Interviewer: The target is the transcription-repair coupling factor from Spirosoma, possibly just one domain.

Target sequence: MFVHTVFFWLRHPESQDDHQALRAGLEGLKSITDITTAYVGTPAETRRPVIDHSYDFALTLVFADKAAHDAYQVHPGHLAFVDKCSHLWERVQIYDAVS

Starting nanobody, numbered sequentially: QVQLQESGGGTVQPGGSLKLSCSAAPERYVEILFMGWFRQAPGQEREFVAGINWDTGSTYYADSVKGRFTISRDNAMNAVYLQMNSVKAEDTAVYYCAALGYVIGADGVLLALYWGQGTQVTVSS

In silico complex, binder last:
């Protein structure tokens, strides 16, 4: 199993239009058939020093294996998402894990 | 940023061959993750043709071109090539080179997709 987790920081976190646009783009990724499980979220209301609350969106994608993840990366839907939405964020952080 | 330079477009007869080239000139703070080709016929959406994962070297093809087109790369030159064989009228389109890359900036990593200007391929008898 391959788990691809991405955290996004908006360039303009005060902009509701940008928030809505990125959410729509992220939700659109769920239709890509290489993905086994997809989750789009925002920071939970938890406040301890070890909790990073600074991001605006979290994307969690589970794939059957690395090959499925690599196919997702070049999928037209993913590339269209980056093309349409990458101007919305100033930073991303990615964690890839296997089991 | 990444500057993409395409070449090799032109007119070719059905069943013929053509080779497209694309070189990337990334700024020193950019890492390329993927390079590939998309195409757009008049009145249609841009569609994926072929690509290479830069980390693994794995290649990917749209079903419509499998067995006819071959993508290859030159890592030293940051270049990707599309060998188009057994071309059909339906392959007529503007072909765009694309690169997915990281920009490593002051606040971390920015992921972006870069496009070339496009090169016309016309399949006609």
């Amino acid at each position: 199993m391959f788990v691809h987790t991405v955290f996004f920081w908006l360039r303009h976190p005060e902009s509701q239009d940008d928030h809505q646009a990125l959410r729509a783009g992220l939700e659109g990724l769920k239709s890509i058939t290489d993905i086994t499980t997809a989750y789009v979220g925002t920071p939970a209301e938890t406040r301890r020093p070890v909790i990073d609350h600074s991001y605006d969106f979290a994307l969690t994608l589970v794939f059957a294996d690395k090959a499925a993840h690599d196919a997702y990366q070049v999928h037209p839907g993913h590339l269209a998402f980056v093309d349409k939405c990458s101007h919305l964020w100033e930073r991303v952080q990615i964690y890839d894990a296997v089991s | 940023q990444v500057q993409l330079q395409e070449s090799g477009g032109g007119t070719v007869q059905p069943g013929g061959s053509l080779k497209l080239s694309c070189s990337a000139a990334p700024e020193r703070y950019v890492e390329i993750l993927f390079m590939g080709w998309f195409r757009q016929a008049p009145g249609q959406e841009r569609e994926f043709v072929a690509g290479i994962n830069w980390d693994t070297g794995s290649t990917y093809y749209a079903d419509s071109v499998k067995g006819r087109f071959t993508i290859s790369r030159d890592n030293a030159m940051n270049a990707v090539y599309l060998q188009m064989n057994s071309v059909k009228a339906e392959d007529t389109a503007v072909y765009y080179c694309a690169a997915l890359g990281y920009v490593i900036g002051a606040d971390g990593v920015l992921l972006a997709l870069y496009w070339g200007q496009g090169t016309q391929v016309t399949v006609s008898s």

All statements about binding come from predicted structures, with nothing measured.

Binder V109, in CDR3, makes a backbone-to-backbone hydrogen bond with target V92. Would I regret ordering V109F?

Designer: Not really; predicted binding is about the same. F109 keeps the bond, which needs no particular side chain. The starting design stays.

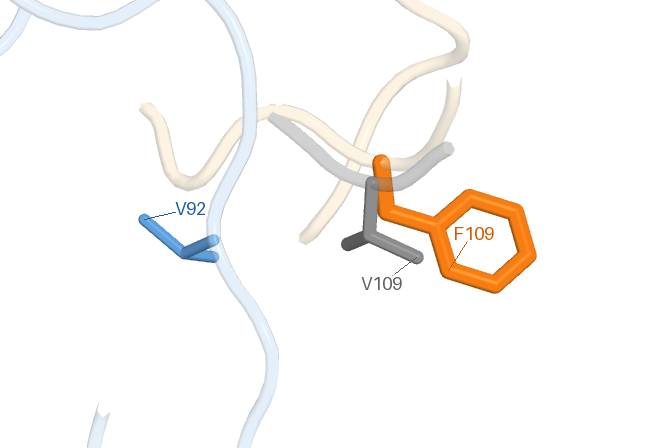
V109F beside target V92, with the old side chain in gray, the new in orange and target residues in blue. The close-ups each come from a single predicted structure, whose polar contacts are dashed; only those that persist from model to model count as bonds in the text.

Interviewer: Binder F34, in CDR1, rests against target V74 and L79, and L111, in CDR3, against target V82 and W89. How does F34L+L111F affect affinity?

Designer: There is no discernible predicted effect, so neither is kept. L34 adds target Q73, while F111 only grazes its partners. A gain and a loss may cancel.

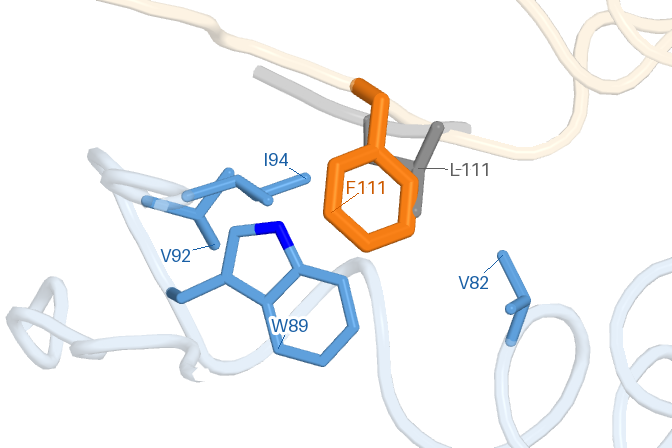
L111F with target V82, W89, V92 and I94.

Interviewer: Does F34V alone, replacing that ring against target V74 and L79, at least match the starting design?

Designer: It surpasses it by a large predicted margin and becomes the best design so far. V34 meets target Q73 and V74. Binder F48 gains target L79, and binder Y60 trades target D70 for contact and a hydrogen bond with H75. The smaller side chain probably lets its neighbors settle against the helix.

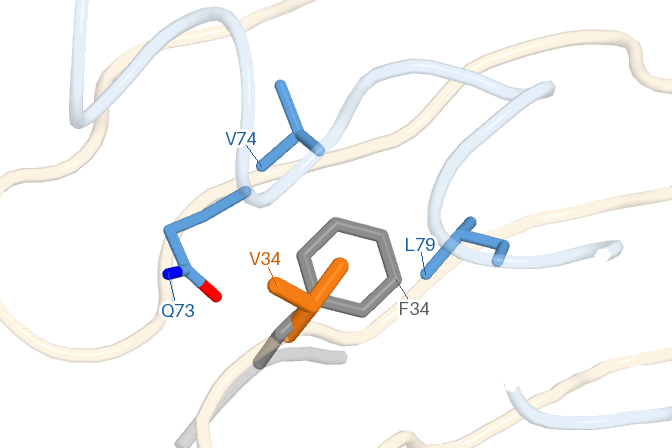
F34V with target Q73, V74 and L79.

Interviewer: In CDR2, N53 skims target D70 and V74, while Y60 lies against target V74, H75 and P76, hydrogen-bonding to H75. Does N53L+Y60H make a stronger partner?

Designer: Yes, a stronger one in the predictions, and both changes carry forward. L53 rests against target D70, and H60 keeps V74 and P76 without the H75 bond. Leucine's reach or histidine's compactness may improve the fit, but their contributions aren't separated.

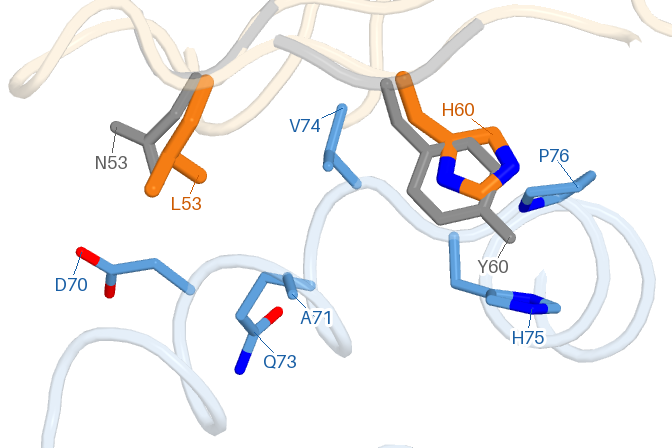
N53L+Y60H with target D70, A71, Q73, V74, H75 and P76.

Interviewer: G51, also in CDR2, hardly reaches target V74. Is G51F an order I'd regret?

Designer: Probably; modelled binding gets worse. F51 reaches target L79, but binder V34 and F38 both lose hold of it. The ring seems to displace contacts that were already there.

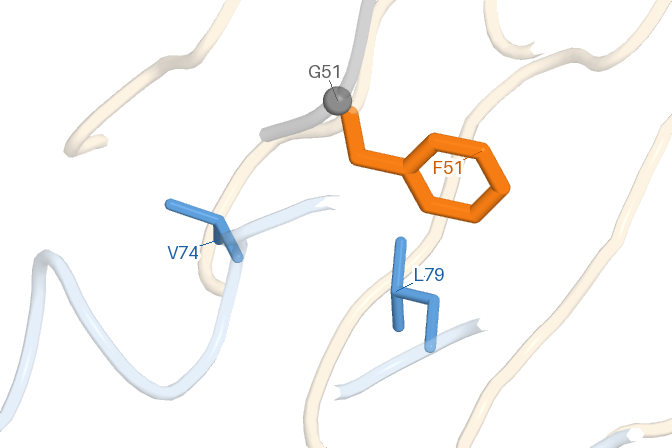
G51F with target V74 and L79.

Interviewer: V109 still bonds to the backbone of target V92. What does V109F do to affinity in the best design so far?

Designer: Nothing discernible is predicted, so valine stays. The bond persists, and binder L53 picks up target V74. Again, the backbone appears to do the work at 109.

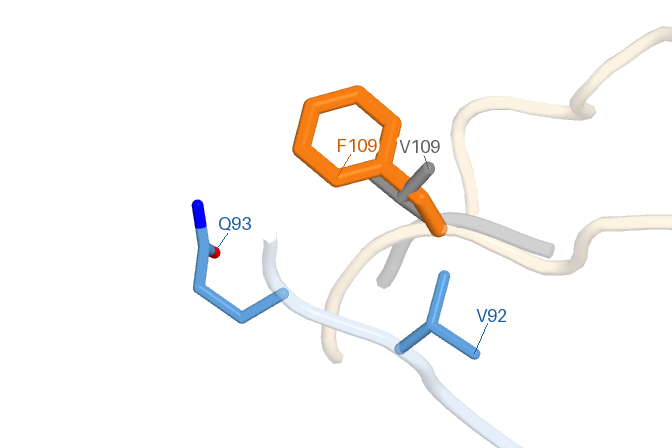
V109F with target V92 and Q93.

Interviewer: Binder L53 leans on target D70. I need something at least as good as the best design so far. Does L53I clear that bar?

Designer: No, it is predicted to fall far short. I53 touches target D70, Q73 and V74, yet binder V34 loses target L79 and binder H60 loses target P76. Isoleucine branches closer to the backbone, which may shift how this face sits on the helix. Touching more residues needn't mean fitting better.

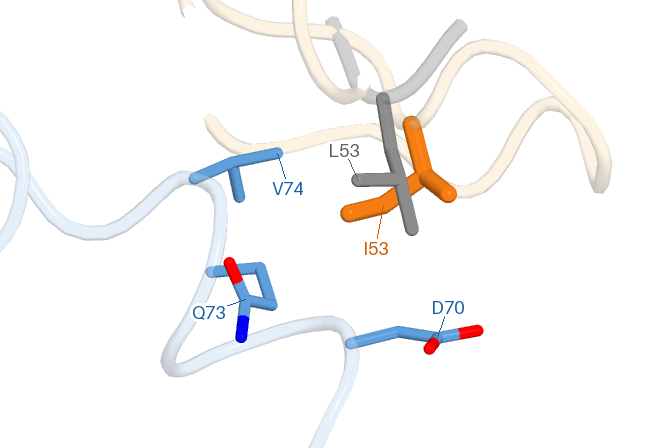
L53I with target D70, Q73 and V74.

Interviewer: A112, in CDR3, brushes target V82 and S86. Does A112V give the target a stronger partner?

Designer: No, a weaker one by prediction. V112 brushes the same two residues, so the contacts don't explain the drop.

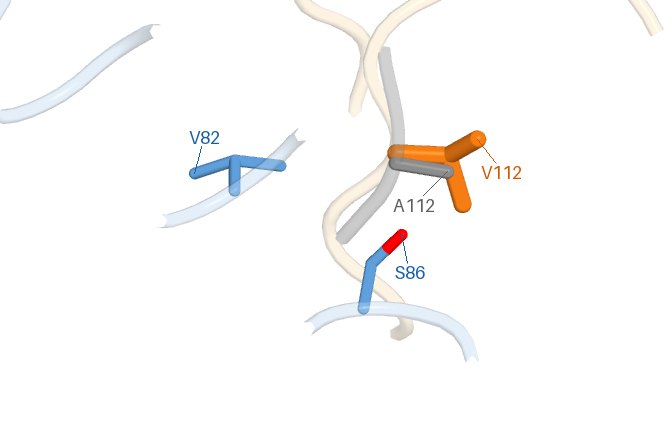
A112V with target V82 and S86.

Interviewer: Binder L53 sits against target D70, and L110, in CDR3, lightly touches target R11, W89 and E90. Would I regret L53I+L110R?

Designer: Probably; predicted binding gets far worse. I53 adds target V74, but the same L79 and P76 contacts disappear, along with binder L111's backbone bond to target W89. R110 brings a positive charge near target R11. Repulsion could contribute, although L53I alone already causes a large drop.

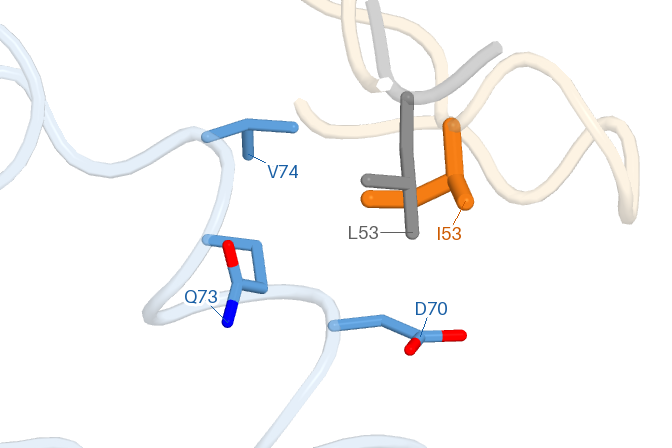
L53I with target D70, Q73 and V74.

Interviewer: I52, in CDR2, grazes target V74. In CDR3, L100 contacts target L79 and V82, and Y102 contacts target I94. What happens to affinity with I52V+L100F+Y102V?

Designer: Computed affinity falls sharply. V52 still grazes, F100 adds target H78, and V102 has no lasting contact. Binder L111 moves from target V82 to V92 and I94. Adding one ring and removing another may unsettle CDR3, though no single change can be blamed.

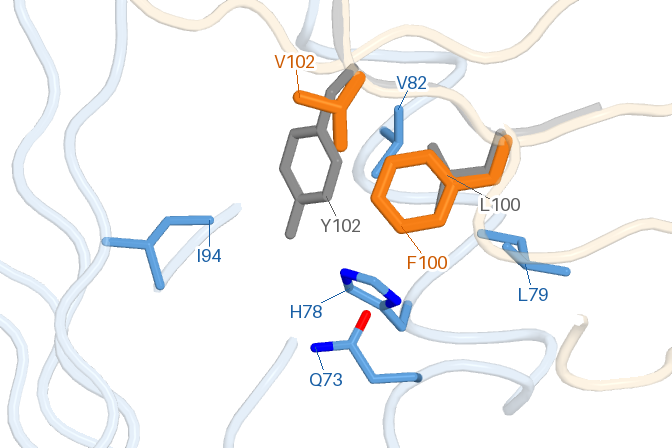
L100F+Y102V with target Q73, H78, L79, V82 and I94.

Interviewer: L33, in CDR1, skims target Q73. Binder V109 bonds to target V92, and L111 touches target V82 and makes a backbone bond to W89. Does L33H+V109W+L111I measure up to the best design so far?

Designer: Yes, it is predicted to surpass it, and all three carry forward. H33 lies against target Q73 and hydrogen-bonds to it. W109 and I111 keep the backbone bonds, and I111 nestles among target V82, W89 and V92. A polar partner for glutamine and a better-filled hydrophobic patch are plausible reasons, but neither is isolated. Binder D107 also ends up near target E90, a like charge.

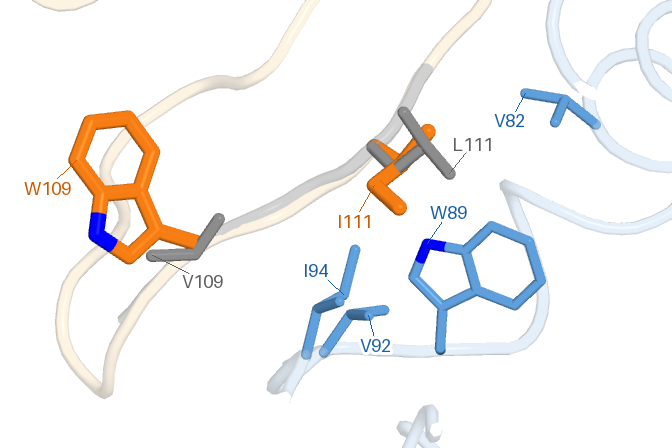
V109W+L111I with target V82, W89, V92 and I94.

Interviewer: Binder H60 covers target V74 and P76, and W109 holds the backbone of target V92. Is H60Y+W109F a stronger partner?

Designer: No, it is expected to be weaker. Y60 adds target H75, and F109 keeps the bond. Since phenylalanine was neutral against valine at 109, I suspect the larger ring at 60, but the contacts show no clear fault.

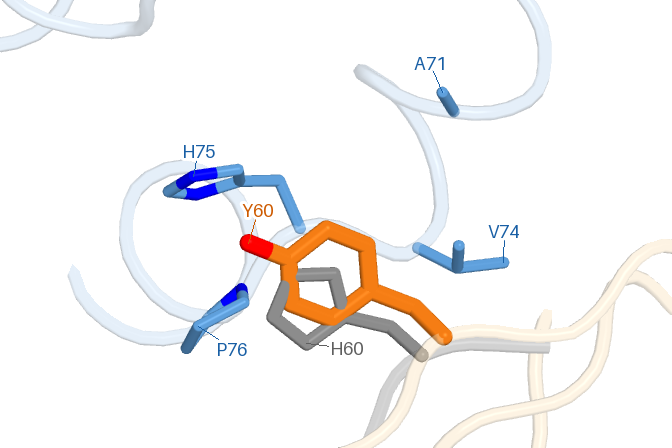
H60Y with target A71, V74, H75 and P76.

Interviewer: Take those same two positions, plus G108 in CDR3, which just reaches target R91. Would I regret H60Y+G108K+W109F?

Designer: Probably; the predictions show weaker binding. Y60 hydrogen-bonds to target H75, F109 keeps its bond, and K108 hardly engages target R91. Binder D107 loses its backbone bond to R91, and binder L110 leaves target W89. Replacing a flexible glycine may disturb the loop, but the variant without that change also declines.

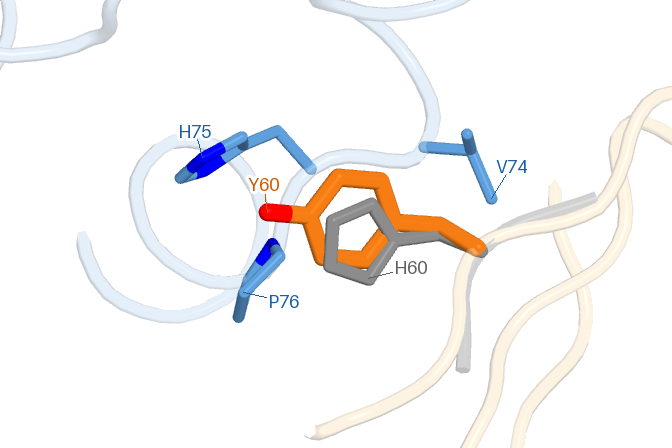
H60Y with target V74, H75 and P76.

Interviewer: Binder I111 sits among target V82, W89 and V92, A112 brushes target V82 and S86, and L113 rests on target D83. How does I111F+A112H+L113G affect affinity?

Designer: Predicted affinity drops steeply. F111 swaps target V92 for H78, H112 hydrogen-bonds to target S86, and G113 gives up D83. Binder H60 also loses target P76. The new bond apparently can't compensate for the rearranged packing.

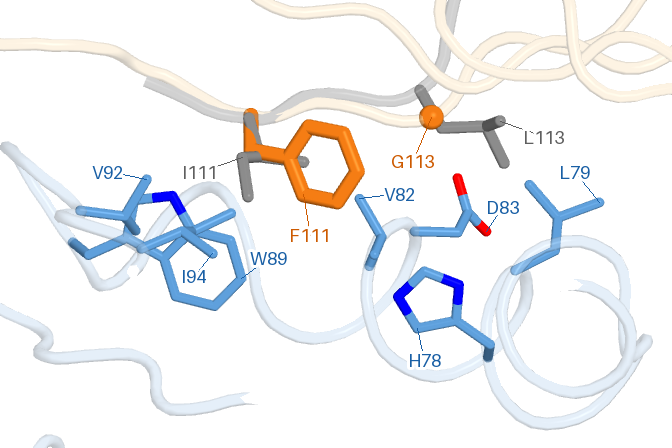
I111F+L113G with target H78, L79, V82, D83, W89, V92 and I94.

Interviewer: I111 also has its backbone bond to target W89, besides those three side-chain contacts. Does I111V meet the standard of the best design so far?

Designer: Yes, it roughly matches it in the predictions, though isoleucine stays. V111 loses target V82 and V92 but keeps both the contact and the bond with W89. That suggests W89 is the more important partner here.

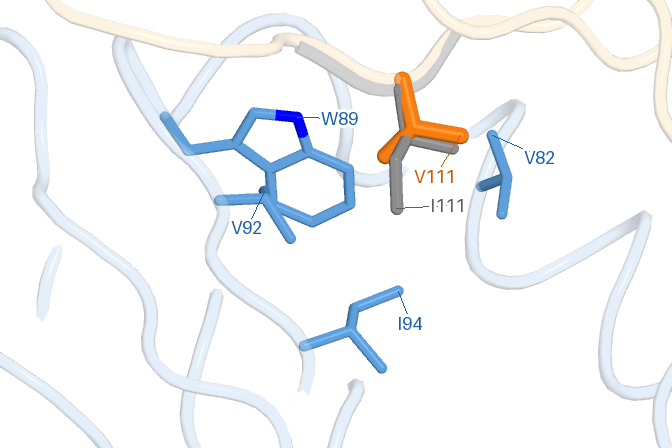
I111V with target V82, W89, V92 and I94.

Interviewer: Binder H33 hydrogen-bonds to target Q73, H60 covers target V74 and P76, and A112 skims target V82 and S86. Does H33V+H60Y+A112K make a stronger partner?

Designer: No, a weaker one as modelled. V33 cannot make the side-chain bond to Q73, Y60 bonds to target H75, and K112 gains nothing. The lost bond may matter, but every return to tyrosine at 60 has come with a decline, as did enlarging 112.

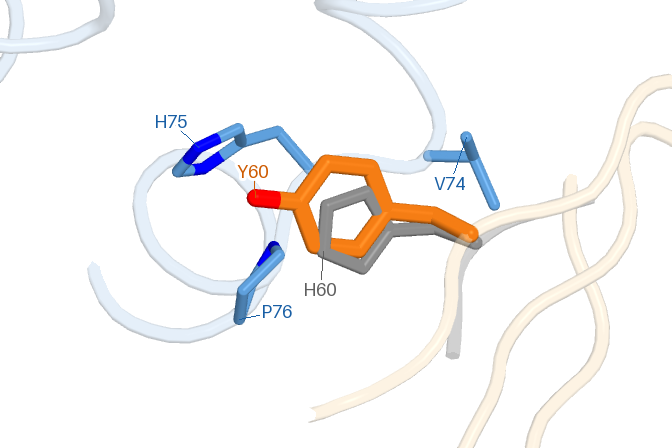
H60Y with target V74, H75 and P76.

Interviewer: Binder L53 touches target D70, T56 in CDR2 grazes target K66 and D70, and L100 contacts target L79 and V82. Would I regret L53I+T56I+L100V?

Designer: Probably; computed binding gets worse. I53 adds target V74 and I56 meets D70, while V100 loses V82 and scarcely reaches L79. Valine may be too short there, though L53I is already a suspect.

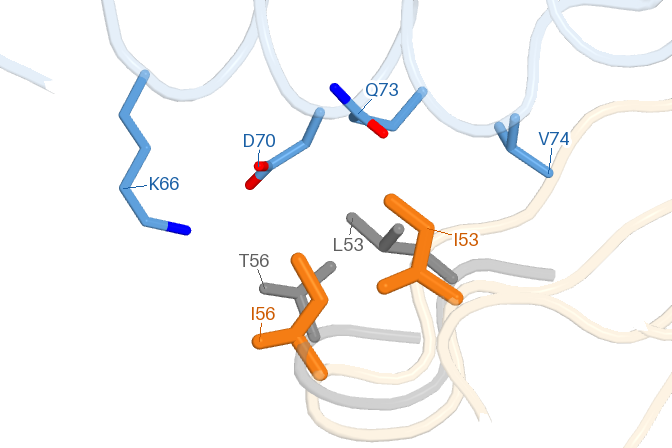
L53I+T56I with target K66, D70, Q73 and V74.

Interviewer: D107, in CDR3, makes a backbone bond to target R91 and sits near the negative charge of target E90. What does D107G do to affinity?

Designer: No discernible effect is predicted, so aspartate stays. Glycine removes the like-charge pairing but also loses the bond. The two may offset each other, or both may matter little.

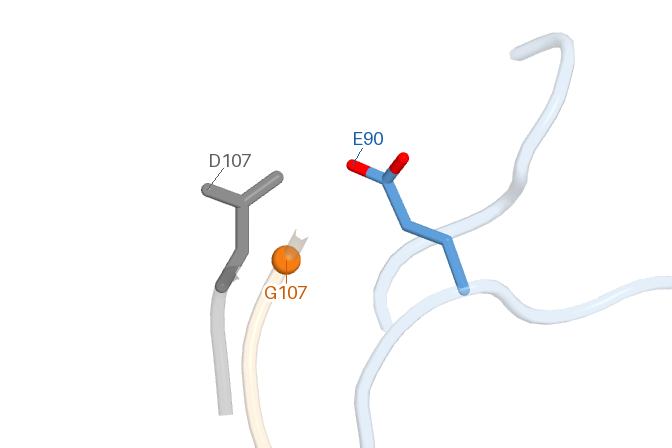
D107G with target E90.

Interviewer: Binder I52 skims target V74, T56 skims target K66 and D70, and W109 bonds to target V92. Is I52L+T56P+W109F at least as good as the best design so far?

Designer: Yes, it about matches it by prediction, without replacing it. L52 remains peripheral, P56 meets target D70, and F109 keeps the backbone bond. These positions seem to tolerate this combination.

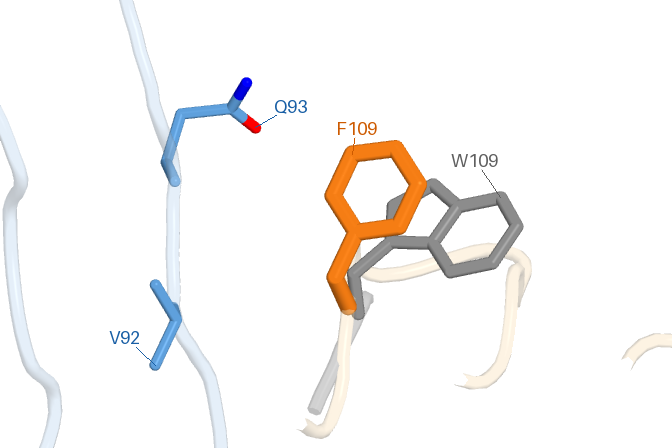
W109F with target V92 and Q93.

Interviewer: Which design comes out best overall?

Designer: The one carrying L33H+F34V+N53L+Y60H+V109W+L111I. It is predicted to bind far better than the start, with a confidently modelled interface.

Final sequence: QVQLQESGGGTVQPGGSLKLSCSAAPERYVEIHVMGWFRQAPGQEREFVAGILWDTGSTHYADSVKGRFTISRDNAMNAVYLQMNSVKAEDTAVYYCAALGYVIGADGWLIALYWGQGTQVTVSS

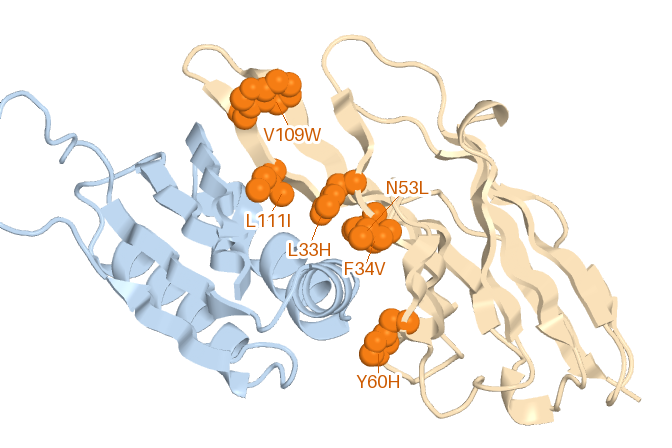
The final complex, with the target in pale blue, the binder in pale orange and side chains that differ from the start as orange spheres.

Interviewer: What does this target want from a binder?

Designer: The predictions favor well-fitted hydrophobic cover over target V74, P76, L79 and V82, supplied by binder V34, F38, F48, H60 and L100. Compact valine at 34 is the clearest single gain. They also favor leucine at 53 against target D70, histidine at 60, and histidine at 33 bonding to target Q73, although each arrived alongside other changes.

In CDR3, the favored designs keep backbone bonds from binder 109 to target V92 and from 111 to target W89. Valine, phenylalanine and tryptophan all appear acceptable at 109, and isoleucine or valine suits 111. Binder L113 and W115 cover target D83, with W115 adding a hydrogen bond.

The predictions argue against isoleucine at 53, phenylalanine at 51 and enlarging alanine 112. Less certainly, because they come only in combinations, they disfavor restoring tyrosine at 60, putting arginine at 110 near target R11, and replacing the leucines at 100 and 113. Above all, they discourage gaining a contact at the cost of the existing fit around target L79 and P76.